Side-chain substitutions in a minibinder against a Sphingomonas response regulator

The surface covered by the binder lay mainly along one helix of its target, a response regulator from Sphingomonas, and extended onto a neighboring strand and loops. It offered exposed hydrophobic side chains bordered by charged ones. The binder, a helical protein of 90 residues, met it with its first and third helices. All structures were computed, and each effect was inferred by comparing predicted interfaces, with nothing measured.

Target sequence: MRLFGRKKRQLVKLLVVEDEPLVAFDNEHALTDADYEIVATVDRASKAVAVIESGVAIDLVLADVRLADGSGIDVAQAAHGRDIPVLFITGTPPDGAEHLAEGILMKPYGSRELLAAIEVIEERRGGRTPARLPSGFRLFARA

Starting binder sequence: SEREEREAERMLRQYEKKYKIMIKKLKKLERASRGDPDKLARARSLRARAEERLRLLERNLARGEAGEVLEEHVAIFASFAKEMFDLANE

Each mutant was made from the best design up to that point, called the current lead, and compared with it. Substitutions always refer to the binder.

In the model, Glu90Asp appeared to leave the binder no better or worse at binding the target. The terminal glutamate only grazed target Lys47, as did the shorter aspartate, so the charge was preserved and little else changed. Glu90 was retained.

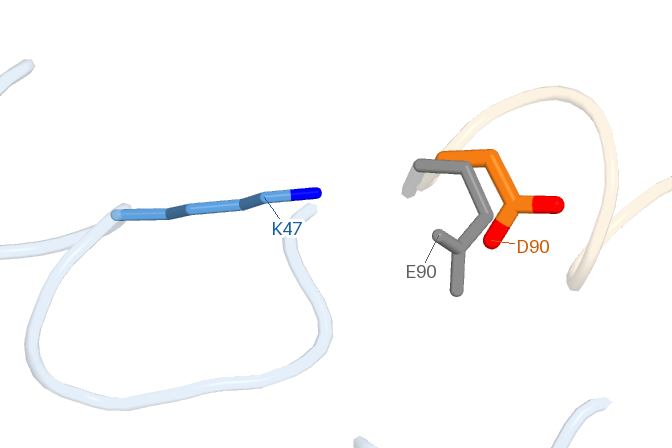
Glu90Asp beside target Lys47, with the old side chain in gray, the new one in orange and target residues in blue. Only one of the repeated predictions is pictured each time, with dashes for its possible hydrogen bonds; a bond that most other predictions lack is treated as absent in the text.

The mutant with Lys18Trp was predicted to underperform the current lead by a wide margin. On the first helix, the lysine had rested against target Phe25 and formed a salt bridge with target Asp26. Tryptophan is bulky and cannot supply that charge, but the mutant could not be placed reliably on the target, so its contacts were unknown. Lys18 stayed.

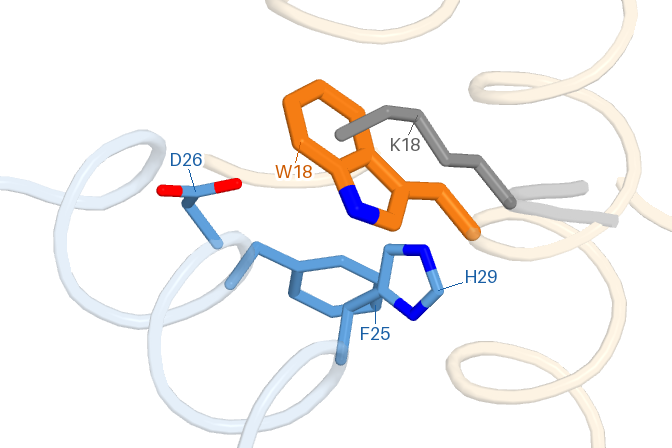
Lys18Trp with target Phe25, Asp26 and His29.

When Asn89Gln was made, predicted binding went up sharply. Near the end of the third helix, the asparagine had lain against target Asp43 and hydrogen-bonded to its backbone, with a backbone hydrogen bond to target Lys47 as well. Glutamine kept these, contacted target Val42, and added hydrogen bonds to Lys47 and the backbone of target Thr41. One extra methylene apparently brought the amide within reach of more partners. This mutant became the current lead.

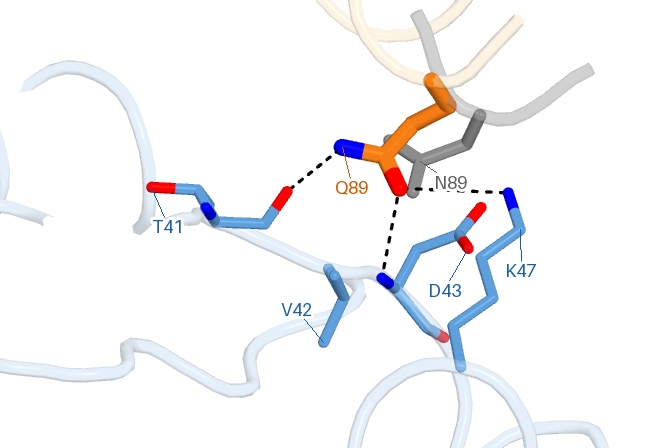
Asn89Gln with target Thr41, Val42, Asp43 and Lys47.

Introducing Lys25His gave looser predicted binding. This first-helix lysine had lain against target Phe25 and paired with target Glu28, whereas histidine hardly reached either. The loss of packing and charge pairing together may have been responsible, or the rigid ring may simply have fitted poorly. The substitution was discarded.

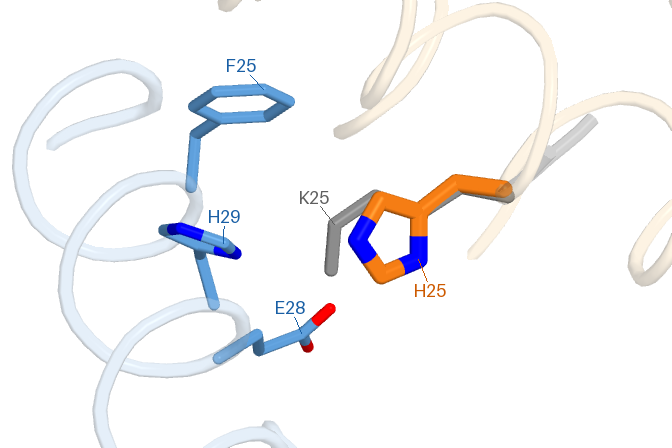
Lys25His with target Phe25, Glu28 and His29.

Glu71Arg appeared to leave modelled binding about where it was. Although the charge was reversed, neither side chain at this third-helix position made any lasting contact with the target, which probably explained the indifference. Glu71 was kept.

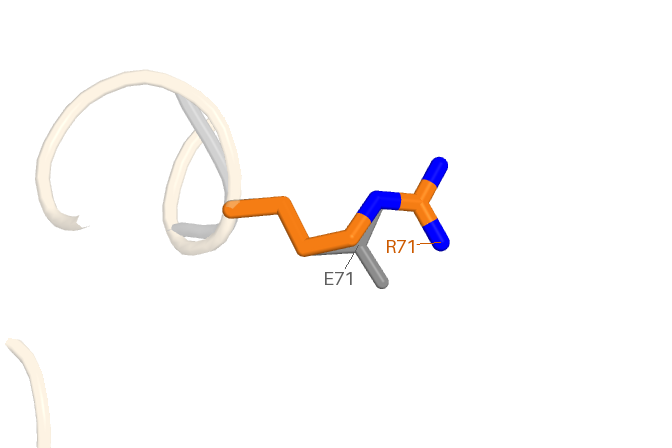
Glu71Arg, with the old binder laid onto the new pose and no target residue near enough to be drawn.

The Met22Val mutant fell short of the current lead in predicted binding. Both residues touched target Phe25 from the first helix, so the contacts alone did not explain the decline. A flexible methionine may mold itself around an aromatic ring better than a short, branched valine, which is also less suited to a helix. Met22 remained.

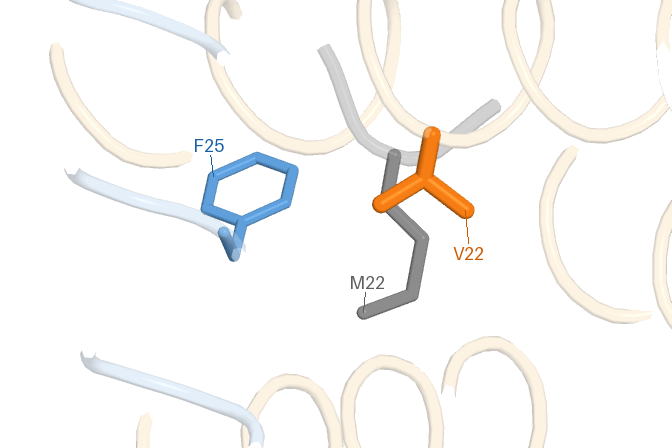
Met22Val against target Phe25.

With Lys18Val, computed binding went down steeply. Valine preserved the contact with target Phe25 but lost the salt bridge to target Asp26. Taken with the tryptophan result, this suggested that hydrophobic character was not enough here, and that lysine suited the site by combining a slender hydrocarbon chain with a positive tip. Lys18 was again retained.

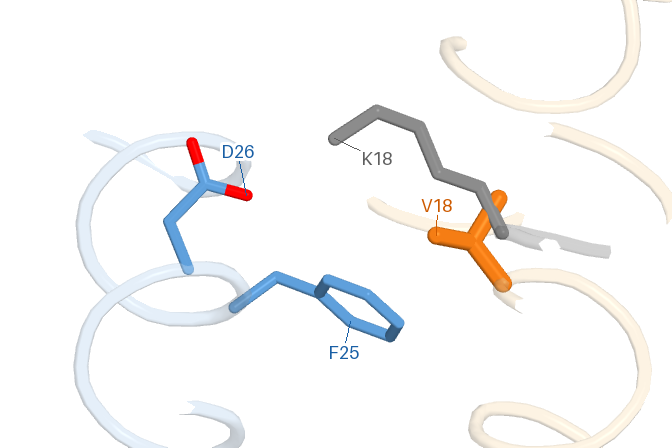
Lys18Val with target Phe25 and Asp26.

Introducing Ala81Arg led to much looser binding in the model. The third-helix alanine had only brushed target Pro21 and Leu22. Arginine reached target Ala24, Phe25 and Glu28, forming a salt bridge with the last, but the whole binder shifted. Binder Tyr15 and Lys18 now met target Leu22, while binder Ala78 left it. Binder Lys25 gave up target Phe25 and Glu28 for a hydrogen bond to target His29. The long side chain seemingly won its contacts by disturbing the existing fit, and Ala81 was kept.

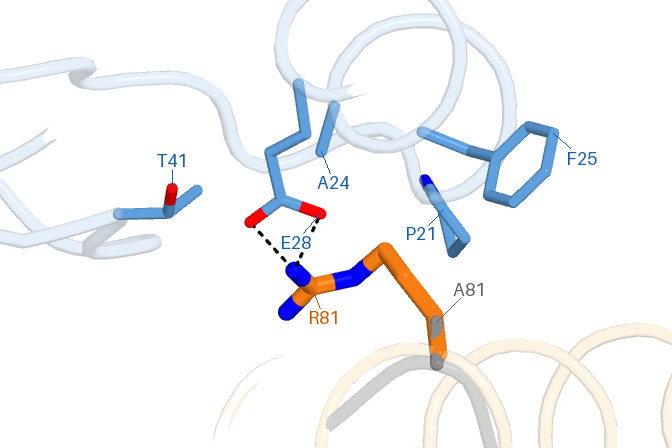
Ala81Arg with target Pro21, Ala24, Phe25, Glu28 and Thr41, the old binder laid onto the new pose.

In the model, Gln89Arg left the binder worse at binding the target. Arginine still contacted target Val42 and the Thr41 backbone, and gained a salt bridge to target Asp43. However, it lost the hydrogen bonds to the Asp43 backbone and to target Lys47, and placed a positive charge near that lysine. Binder Phe85 also moved from target Asp19, Pro21 and Asp43 toward Phe25, Glu28 and Thr41. A neutral amide seemed the better match for a site bearing both charges, and Gln89 stayed.

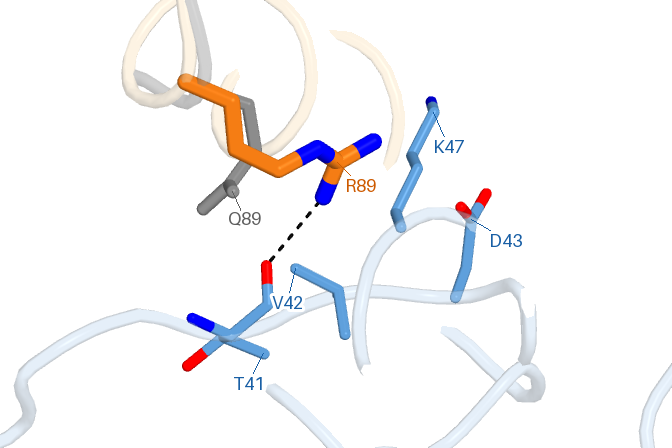
Gln89Arg with target Thr41, Val42, Asp43 and Lys47, the old binder laid onto the new pose.

The mutant carrying Phe85Trp was predicted to trail the current lead badly. The third-helix phenylalanine had nestled among target Asp19, Pro21, Ala24 and Asp43. Tryptophan exchanged Asp19 for target Thr41 and Val42, while binder Gln89 lost its contact with Val42 and its hydrogen bond to the Asp43 backbone. The larger ring probably crowded its neighbor, and it was not adopted.

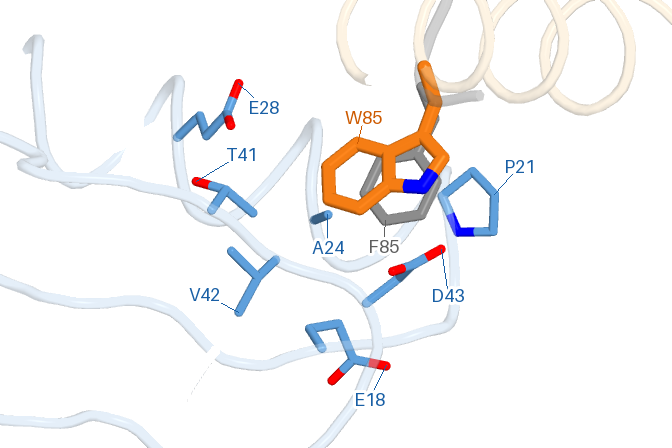
Phe85Trp with target Glu18, Pro21, Ala24, Glu28, Thr41, Val42 and Asp43.

When Phe77Tyr was made, predicted binding dropped greatly. Either ring lay against target Leu22 and Phe25 from the third helix, although binder Lys18 lost its contact with Phe25 in the mutant. So modest a change in contacts did not fully account for the effect, but the added hydroxyl may have been costly to bury in this hydrophobic patch. Phe77 was retained.

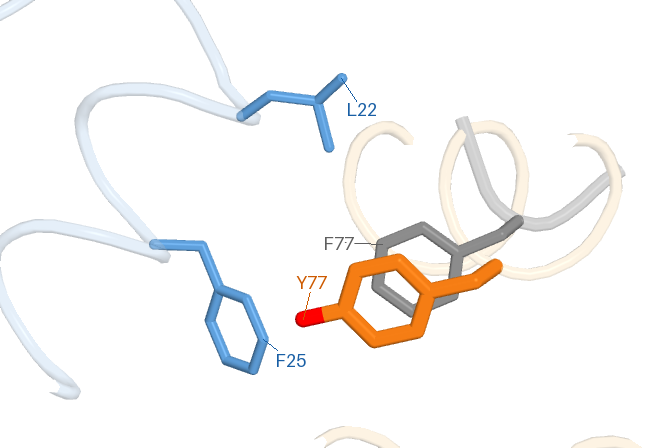
Phe77Tyr with target Leu22 and Phe25.

Phe85Val brought far looser modelled binding. Valine made no persistent contact with the target where phenylalanine had sat snugly. Binder Ala81 settled against target Pro21, but binder Gln89 lost its hold on target Asp43 and its backbone hydrogen bond to target Lys47. Since both a larger and a smaller residue had unsettled Gln89, Phe85 appeared to be sized to fill its site and support that neighbor, and it was kept.

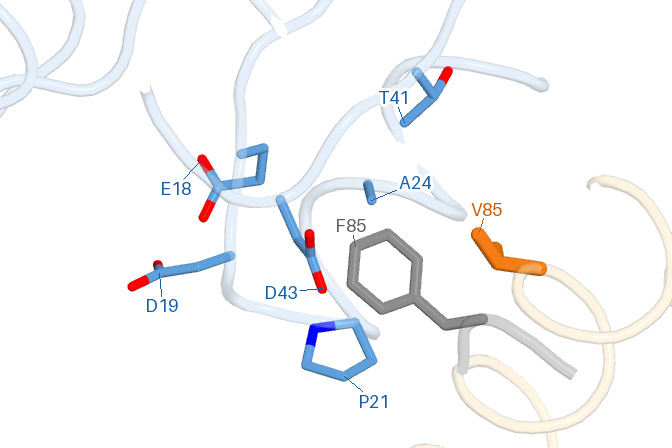
Phe85Val with target Glu18, Asp19, Pro21, Ala24, Thr41 and Asp43.

Ile21Phe appeared in the model to make the binder better at binding the target. The first-helix isoleucine had touched target Phe25 and His29. Phenylalanine kept both and extended to target Glu28 and Thr32, although binder Lys25 no longer lay against Phe25. The broad ring presumably covered more of the target helix, and this mutant became the current lead.

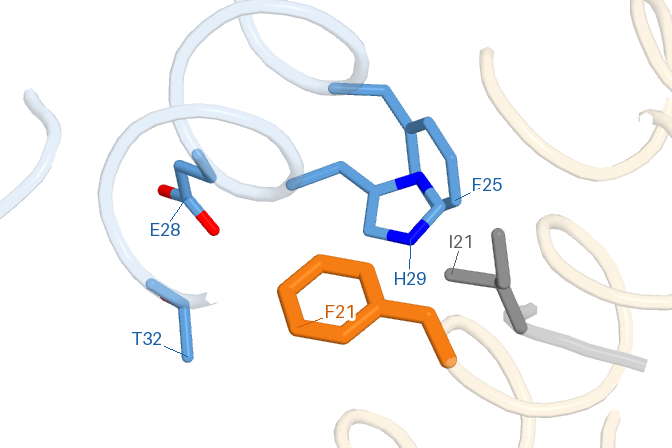
Ile21Phe with target Phe25, Glu28, His29 and Thr32.

The Ala78Leu mutant roughly matched the current lead in predicted binding. Leucine, like alanine, contacted target Leu22 from the third helix, but binder Phe77 lost its own contact with that residue. The added bulk may have merely traded one contact for another, and Ala78 remained.

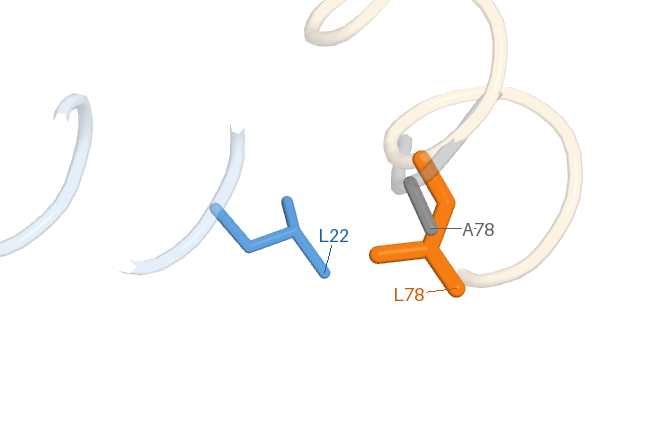
Ala78Leu against target Leu22.

With Lys25Asn, computed binding stayed about level. Asparagine only skimmed target Glu28, so the salt bridge was evidently dispensable in this design. Histidine had been tested earlier, when the lysine also touched target Phe25, and that different background might explain the different outcomes, as might the shapes of the two replacements. Lys25 was kept.

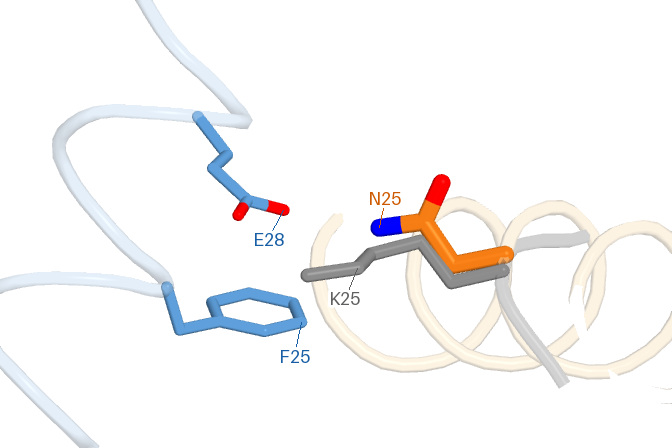
Lys25Asn with target Phe25 and Glu28.

Introducing Lys17Leu gave essentially steady predicted binding. Both side chains made only glancing contact with target His29 from the first helix, so a hydrophobic residue probably had little to bury there. The substitution was not carried forward.

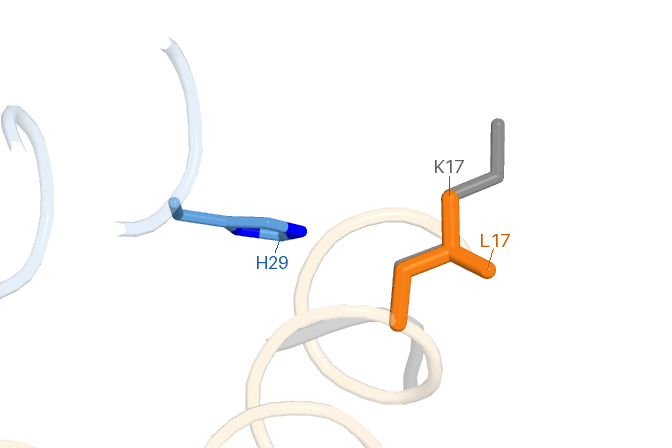
Lys17Leu beside target His29.

The best design overall was therefore Ile21Phe/Asn89Gln. Its interface was modelled with confidence, and it was predicted to bind far better than the starting binder.

Final binder sequence: SEREEREAERMLRQYEKKYKFMIKKLKKLERASRGDPDKLARARSLRARAEERLRLLERNLARGEAGEVLEEHVAIFASFAKEMFDLAQE

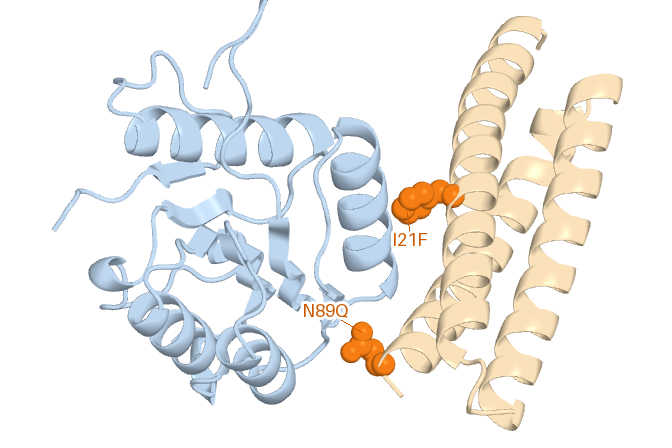
The final complex, with the target in pale blue, the binder in pale orange and the side chains changed by Ile21Phe/Asn89Gln as orange spheres.

The predictions favored a binder that surrounded target Phe25 with nonpolar surface, supplied by binder Lys18, Phe21, Met22, Phe77 and Met84, and covered target Leu22 and Pro21 with binder Phe77, Ala78 and Lys82. Within the binder, position 21 benefited from an aromatic ring, position 22 preferred methionine to valine, and position 77 preferred a ring without a hydroxyl. Position 18 did best with a long, positive side chain reaching target Asp26. At the other end of the interface, the predictions favored phenylalanine at binder position 85 and, at 89, a neutral amide long enough to hydrogen-bond with target Thr41, Asp43 and Lys47.

The changes to avoid, by the same predictions, were removing the charge at binder position 18, resizing Phe85, putting histidine at 25, and placing arginine at 81 or 89, where new salt bridges came with a rearranged interface. The substitutions tried at binder positions 17, 71, 78 and 90, and asparagine at 25, made little difference. The modelled gains came from modestly larger side chains that kept their existing partners and reached new ones.